# Substitutions in a minibinder against a core-binding (CB) domain-containing protein

The target was a core-binding (CB) domain-containing protein from Burkholderiaceae.

Target sequence: MSGRQLHRLSALRIAKEVAPGHYADGGGLYMQIADSGERSWVFRFRLDGRLREMGLGPVSRVSLGEARKLAASYREMVRDQIDPILARREQQRRQLLDISADANVTFREAAEAFICAREPEWRNRKHVQQWGNTLKRYAYPVIGEVRVRDIDTAMIVRILQPIWTKKAETARRVRGRIKAILDAETIMGHRTGSNPARSARLYD

Starting binder sequence: MSKRTRELFNDAYLFAFAIKKVKNPEEGIDEFVDGYFGYSNSKKSKEYRKAFKKFAESLLGKDRLKAIKDFIKKLKEIDKQ

Predicted complex (target, then binder):
């Protein structure tokens, strides 16, 4: 490709160009004008024999100079055999996980999100209601407003002990549901360490 | 839900609680969406991006769980296309 020359676009051409298409700056950087007239920066590259493309942002928010800096850094990644699309996605996920580690996620919030996310996969709407009602009745009074990172075995024992003897099946369901929610929150980075619901077995 | 939709929901869940720590969340939404959705764009990918942006804007309201529930409903609609 004849894309070896860099910096082929100018601020004047960018401002004046209106026809849909791709307008090369060089080094894989393009200004894209959509049929709608929307204008964005795109970085095109080849990796493992495949032509790949990633958006760098709209022209209205990302300047030509900023787009060139982004394209340059991504070109270095491609030279080092690193896929910049995957690298950017992973960096964004790591930033979310770092921020979320400081989040004060309560058990009630985690439980409601857990149930909501899995509702489409459950075949029985009664099953969904049972999860919500059971947790609300037995778990929330003790741990509902406790941060998931602060929940310990003693709290789980406090939930289970009043119902373990007379409602053993209910107790096992409550423990299992708490365990599943806390396992999910560990994966999300909202708590660390062993799952206290696993350790809270009274008689298994 | 598809694998794509499950991954997007997991990241949306993280975002819903991370936005509490963003100093100026309204200005950061577009930057985050552009960084996160910078992949090759099918029609379906554009719909996921639009749905996430609307979800992120609704998180500026007070009911984060409702925003999450509405987002999941929209993701299921897009999956059916």
């Amino acid at each position: 490709m004849s894309g070896r020359q860099l910096h082929r676009l100018s601020a004047l051409r960018i401002a004046k160009e209106v026809a849909p298409g791709h307008y090369a700056d060089g080094g894989g950087l393009y200004m894209q004008i959509a049929d709608s007239g929307e204008r964005s920066w795109v970085f095109r590259f080849r990796l493992d024999g495949r032509l790949r493309e990633m958006g760098l942002g709209p022209v209205s928010r990302v300047s030509l100079g900023e787009a060139r800096k982004l394209a340059a850094s991504y070109r270095e990644m491609v030279r080092d055999q690193i896929d910049p699309i995957l690298a950017r996605r992973e960096q964004q996920r790591r930033q979310l996980l770092d921020i979320s580690a400081d989040a004060n996620v309560t058990f009630r919030e985690a439980a409601e999100a857990f149930i909501c996310a899995r509702e489409p996969e459950w075949r029985n709407r009664k099953h969904v209601q049972q999860w919500g009602n059971t947790l609300k009745r037995y778990a929330y009074p003790v741990i509902g407003e406790v941060r998931v990172r602060d929940i310990d075995t003693a709290m789980i024992v406090r939930i289970l002990q009043p119902i373990w003897t007379k409602k053993a099946e209910t107790a096992r369901r409550v423990r299992g549901r708490i365990k599943a929610i806390l396992d999910a929150e560990t994966i999300m980075g909202h708590r660390t360490g062993s799952n206290p619901a696993r350790s809270a077995r009274l008689y298994d | 839900m598809s694998k794509r939709t499950r991954e997007l929901f997991n990241d949306a869940y993280l975002f819903a609680f991370a936005i509490k720590k963003v100093k100026n969340p309204e200005e950061g939404i577009d930057e985050f969406v552009d960084g996160y959705f910078g992949y090759s764009n099918s029609k379906k990918s554009k719909e996921y991006r639009k749905a996430f942006k609307k979800f992120a804007e609704s998180l500026l309201g007070k009911d984060r769980l409702k925003a999450i529930k509405d987002f999941i409903k929209k993701l299921k609609e897009i999956d059916k296309q």

All structures and effects on binding were computed rather than measured, and are best read as plausible estimates.

## 1. A18Q

A18Q scored below the starting design, which remained the incumbent. The substitution put a longer, polar side chain in place of a methyl group in binder helix 1. Neither design could be placed reliably on the target, so contacts could not explain the result.

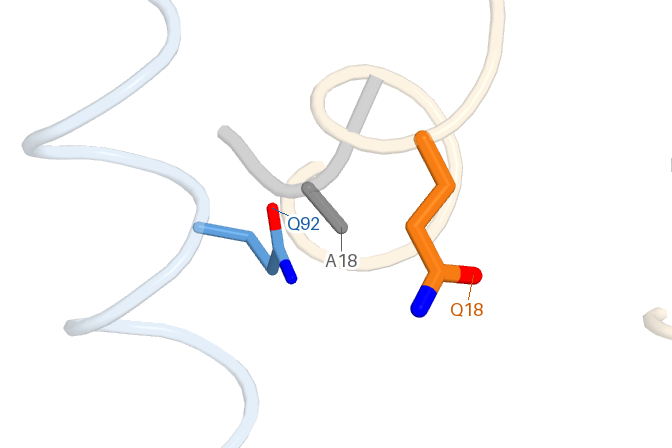
A18Q near target Gln92, with the old binder overlaid on the new pose, the old side chain in gray, the new one in orange and the target residue in blue. Throughout, dashed lines are the polar contacts of just the one model drawn; the text counts only contacts that most of the models share.

## 2. K69A

Predicted binding was about the same with K69A, and the candidate was not kept. Binder helix 4 lost a long, positively charged side chain, but the binding mode was uncertain with or without it.

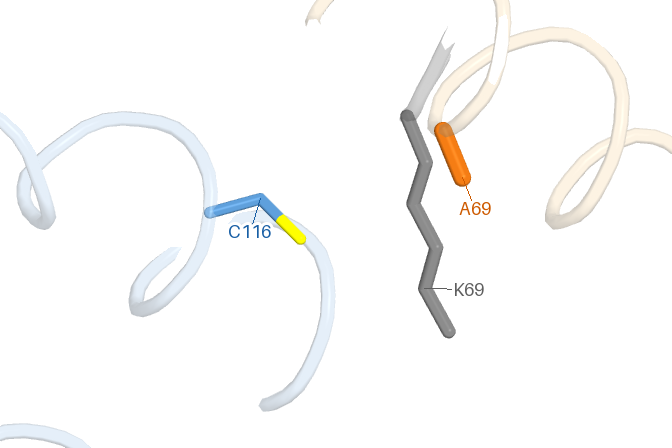
K69A shown with target Cys116.

## 3. D34A

D34A came out roughly level with the incumbent and was not adopted. Asp34, in binder helix 2, had no assignable partners in the uncertain starting pose. The alanine grazed target Gly55 and Arg88, apparently too lightly to offer an advantage.

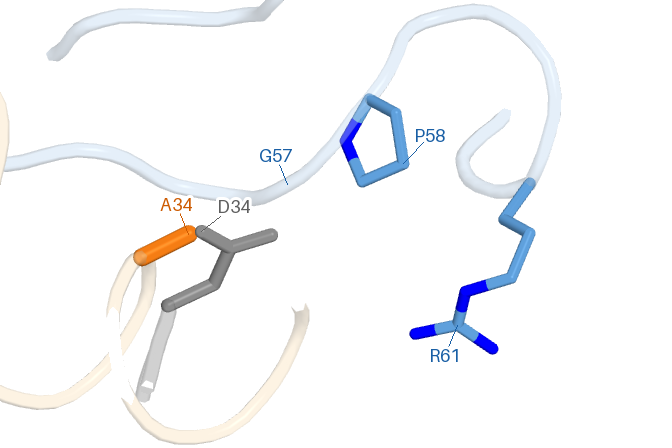
D34A shown with target Gly57, Pro58 and Arg61.

## 4. A18F

A18F came out behind in the prediction, leaving the starting design in place. The binder's placement was again unresolved before and after. Since a polar and an aromatic replacement both fared worse than alanine, this helix 1 position may prefer a small side chain.

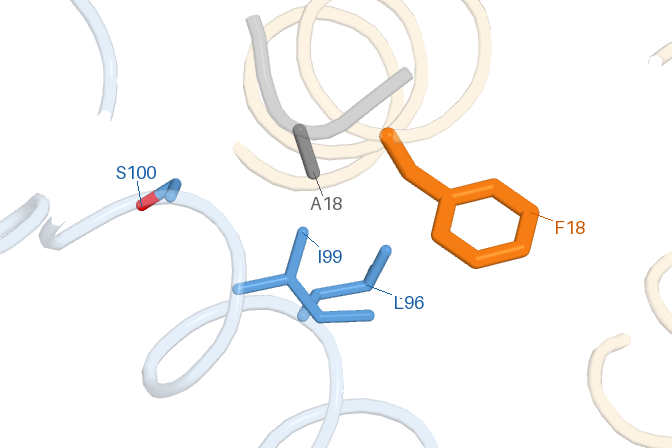
A18F shown with target Leu96, Ile99 and Ser100.

## 5. D11L

Predicted binding was much stronger with D11L, and this candidate became the incumbent. Whereas the aspartate design had no well-defined binding mode, Leu11 in binder helix 1 packed against target Leu96. A carboxylate is costly to bury beside a hydrocarbon side chain, so exchanging it for leucine probably allowed helix 1 to settle onto this nonpolar part of the target helix.

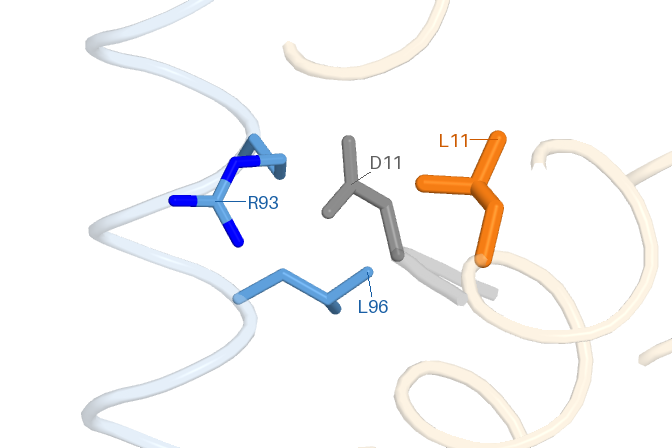
D11L shown with target Arg93 and Leu96.

## 6. F17R

F17R was predicted to destabilize the complex severely and was rejected. Phe17, in binder helix 1, had rested against target Ala103, Val105 and Glu109. Of these, arginine kept only Val105, while adding a hydrogen bond to the backbone of target Ser100. Binder Met1, Asn10 and Tyr13 also lost their packing against target Ala117, Met188 and Glu185, respectively. The hydrogen bond presumably could not repay the cost of bringing a charge into a largely nonpolar site.

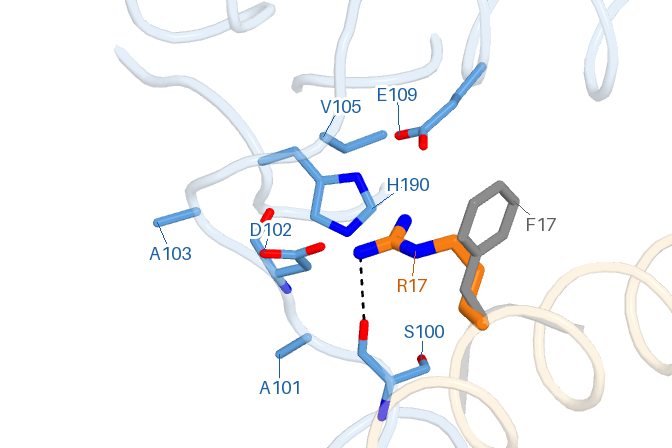
F17R shown with target residues including Ser100, Ala103, Val105 and Glu109.

## 7. N10I

The N10I candidate scored far below the incumbent and was dropped. Both asparagine and isoleucine lay against target Met188 from binder helix 1. Elsewhere, binder Lys21 gained a hydrogen bond to the backbone of target Asp102, and binder Arg64 lost its salt bridge with target Glu109. The β-branched isoleucine may have shifted the helix, but the local contacts did not explain so large a penalty.

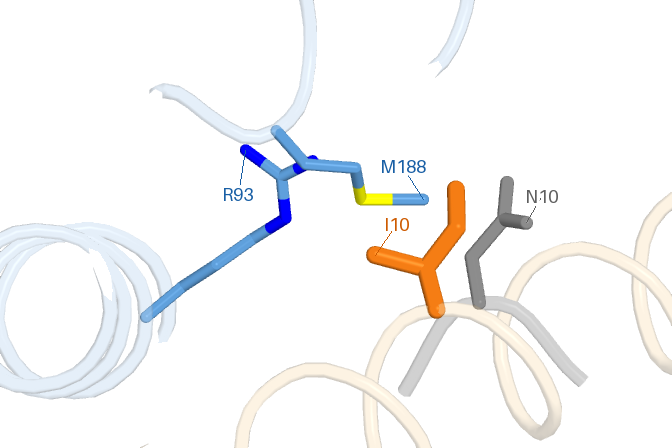
N10I shown with target Arg93 and Met188.

## 8. I68L

I68L came out ahead in the prediction and was carried forward with D11L. Ile68, in binder helix 4, had made no consistent contact with the target, whereas leucine brushed target Ala113 and Cys116.

Hydrogen bonds formed from binder Lys21 to the backbone of target Asp102, and between the binder backbone at Phe32 and Tyr36 and target Gln92. In exchange, the Tyr36 backbone lost its bond to target Arg89, and binder Met1 and Phe9 no longer packed against target Ala117 and Ala113, respectively. Leucine suits helices better than isoleucine does, and the gain may have reflected a reseating of the binder more than the light new contact.

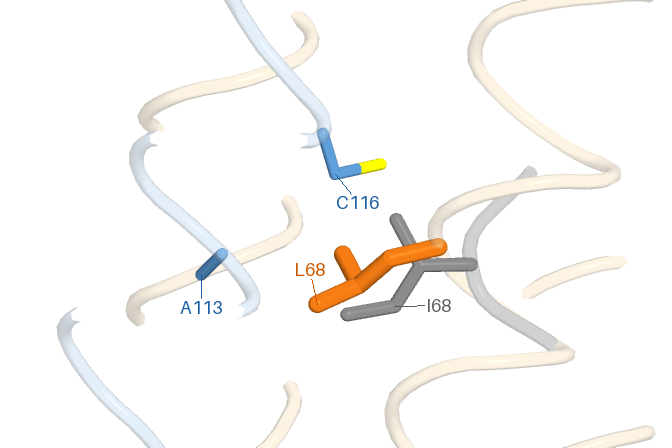
I68L shown with target Ala113 and Cys116.

## 9. K69R

K69R left predicted binding essentially unchanged, so the incumbent stood. Like lysine, arginine lay against target Cys116 from binder helix 4. It added a salt bridge to target Glu119, and binder Leu65 also reached Cys116. Surface salt bridges compete with water and often yield little net energy, which may have been the case here.

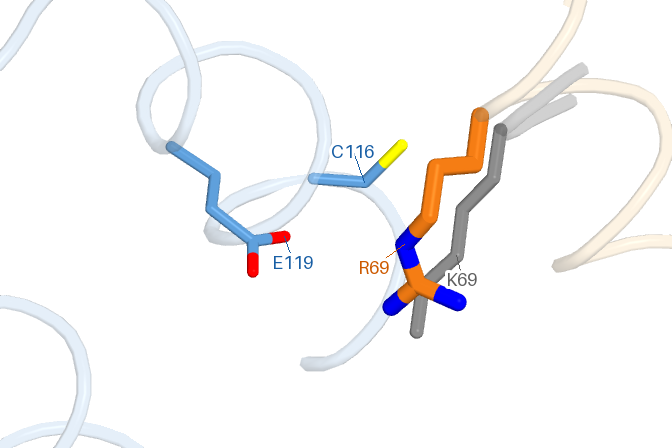
K69R shown with target Cys116 and Glu119.

## 10. M1K

With M1K, predicted binding was much weaker, and methionine was retained. At the binder's N-terminus, Met1 had only skimmed target Ala117, and lysine found no lasting partner.

Farther away, the binder backbone lost hydrogen bonds from Phe32 and Tyr36 to target Gln92 and from Gly38 to target Gly55. Binder Arg6 also came close to the like-charged target Arg118. These changes seemingly outweighed a restored bond from the Tyr36 backbone to target Arg89 and new packing of binder Tyr39 against target Ser40. How a terminal residue produced them was unclear.

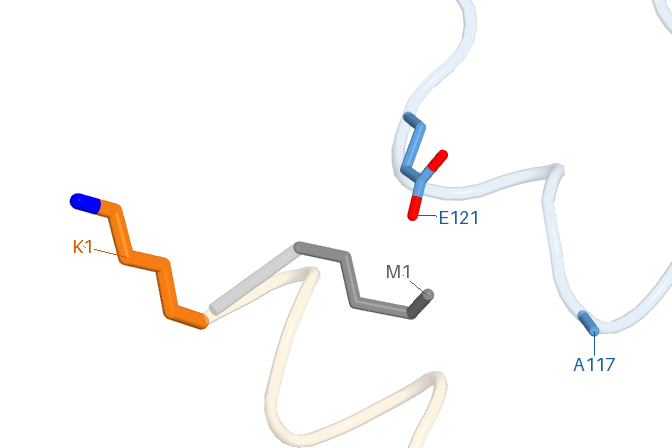
M1K shown with target Ala117 and Glu121.

## 11. D30N

D30N scored on a par with the incumbent and was not taken further. Asp30, in binder helix 2, had made marginal contact with target Arg61, which the neutral amide did not maintain. The negative charge at this position therefore appeared dispensable.

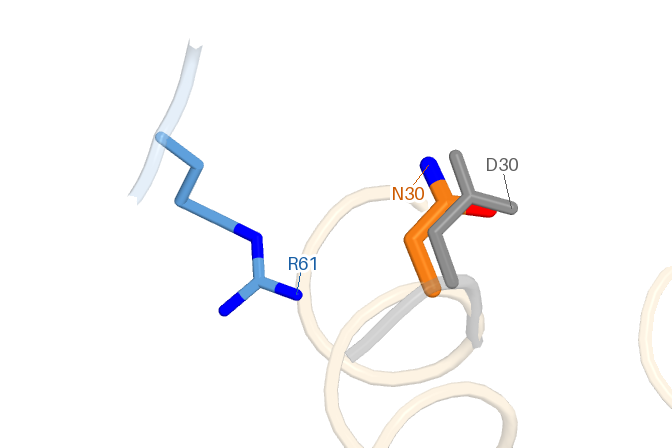
D30N shown with target Arg61.

## 12. F15I

F15I fell far behind in the prediction and was discarded. Either side chain reached target Leu96 from binder helix 1. With isoleucine, however, binder Leu14, Phe17 and Tyr36 lost their packing against target Leu96, Ala103 and Gln92, respectively. Binder Tyr39 instead met target Ser40 and Gly55, and the Tyr36 backbone bonded to target Arg89. The aromatic ring may have supported the surrounding interface in a way that a smaller, branched side chain could not.

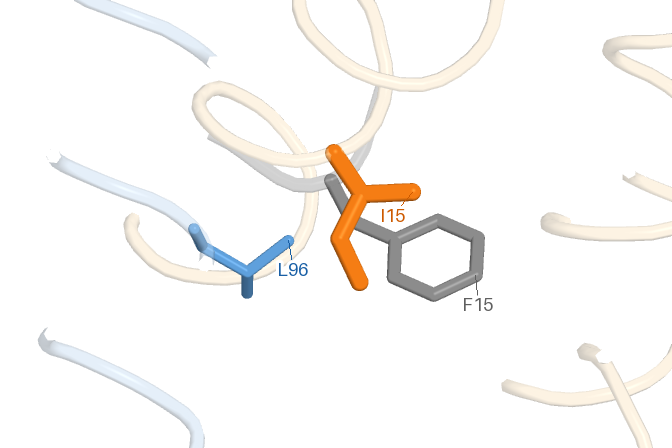
F15I shown with target Leu96.

## 13. I72Y

I72Y was predicted to destabilize the complex, and the incumbent was kept. Ile72, in binder helix 4, had sat against target Ala117, which tyrosine hardly touched. The hydrogen bond between binder Tyr39 and target Arg89 also disappeared. A compact aliphatic group probably matched the small alanine surface better than a long phenolic one.

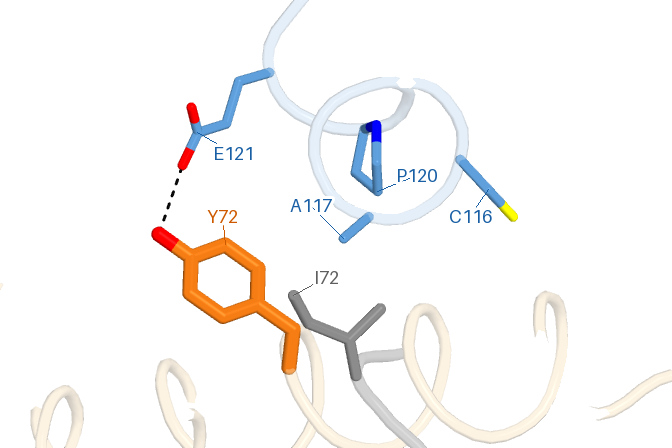
I72Y shown with target Cys116, Ala117, Pro120 and Glu121.

## 14. G28F

G28F scored above the incumbent and joined D11L and I68L. Gly28, in binder helix 2, had made no persistent target contact, while phenylalanine packed against target Leu96 and Ile99. The backbone of binder Gly38 gained a hydrogen bond to target Arg88, and binder Lys21 lost its bond to the backbone of target Asp102. The ring likely helped by extending the hydrophobic cluster around Leu96.

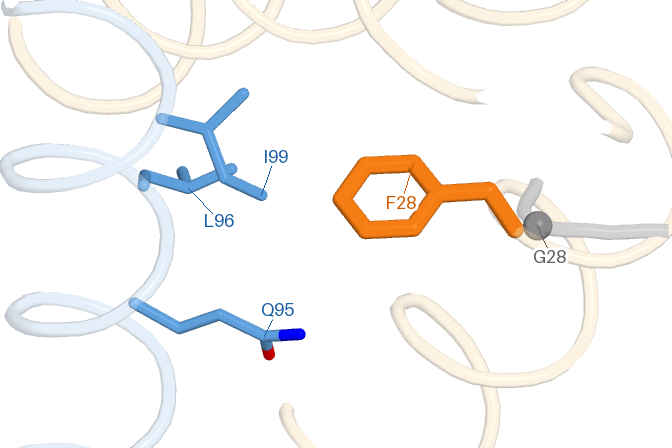
G28F shown with target Gln95, Leu96 and Ile99.

## 15. F17R

Repeated on the new incumbent, F17R again made predicted binding much weaker and was rejected. As before, arginine held target Val105 but gave up the ring's contacts with target Ala103 and Glu109. Binder Ala18 gained contact with target Leu96, while binder Gly38 lost its hydrogen bond to target Arg88 and binder Arg64 its salt bridge with Glu109. A large penalty in both backgrounds suggested that the site itself disfavored arginine.

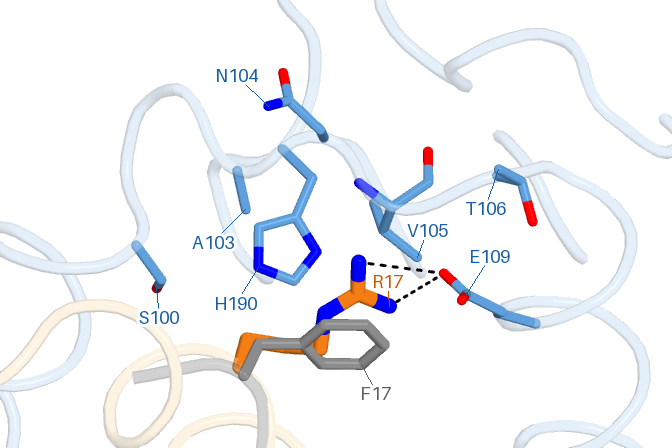
F17R shown with target residues including Ala103, Val105, Glu109 and His190.

## 16. F17M

F17M made no appreciable difference to predicted binding, and phenylalanine stayed. Methionine also retained only target Val105, but binder Ala18 and Lys21 now packed against target Ser100 and Ala103, respectively, and binder Lys20 formed a salt bridge with target Glu109. Binder Phe32 and Gly38 lost backbone hydrogen bonds to target Gln92 and Arg88, and binder Tyr39 lost its packing against target Arg89. Because methionine gave up the same direct contacts as arginine without a penalty, nonpolar character probably mattered more here than the ring.

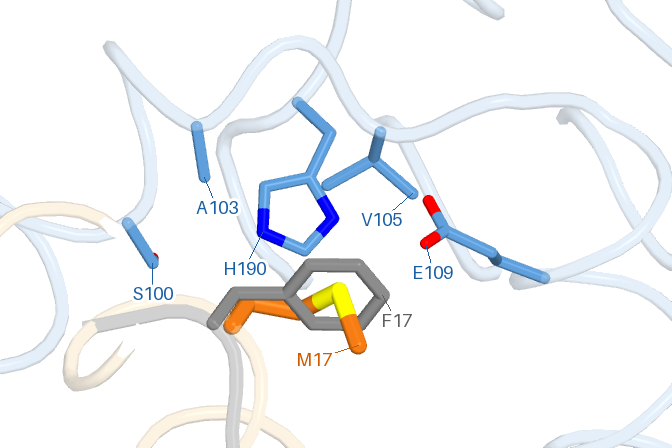
F17M shown with target Ser100, Ala103, Val105, Glu109 and His190.

## 17. G35Q

The G35Q candidate came out about even with the incumbent and did not replace it. In binder helix 2, glutamine preserved the glycine's backbone hydrogen bond to target Arg88 and added packing against Arg88 and target Gln92. That gain may have been cancelled nearby, where binder Phe32 and Tyr36 lost their backbone hydrogen bonds to Gln92 and Tyr36 stopped packing against it.

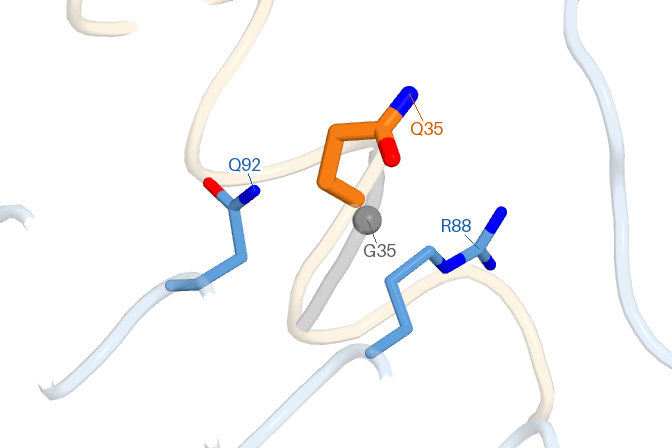
G35Q shown with target Arg88 and Gln92.

## Best design and features favored by the predictions

The best design was D11L/G28F/I68L. It scored far above the starting design, and its interface was predicted with confidence.

Final binder sequence: MSKRTRELFNLAYLFAFAIKKVKNPEEFIDEFVDGYFGYSNSKKSKEYRKAFKKFAESLLGKDRLKALKDFIKKLKEIDKQ

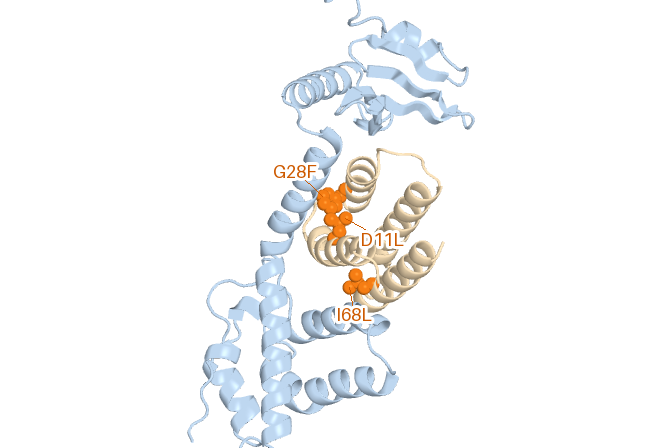
The final complex, with the target in pale blue, the binder in pale orange and the D11L/G28F/I68L side chains as orange spheres.

Above all, the predictions favored hydrophobic coverage of target Leu96 and neighboring Ile99. Binder Leu11, Leu14, Phe15, Phe28 and Phe32 surrounded Leu96, with leucine preferred to aspartate at position 11 and phenylalanine to glycine at position 28. Position 17 called for a sizeable nonpolar residue, phenylalanine or methionine, against target Val105. In helix 4, aliphatic side chains were favored, with leucine at position 68 and isoleucine at position 72, the latter against target Ala117.

Other modelled contacts surrounded this core, although their individual contributions were not established. Binder Tyr13 lay among target Ala113, Met188 and His190 and hydrogen-bonded to target Glu185. The binder backbone at positions 32, 35, 36 and 38 bonded to a patch formed by target Gly55, Arg88, Arg89 and Gln92. Binder Asp34 and Arg64 formed salt bridges with target Arg61 and Glu109, respectively.

Polar changes at binder positions 30, 35 and 69 brought no predicted benefit, even when they added contacts. The predictions argued most strongly against arginine at position 17, isoleucine at position 10 or 15, and lysine at position 1. They also disfavored tyrosine at position 72 and, at least in the poorly defined starting complex, glutamine or phenylalanine in place of Ala18.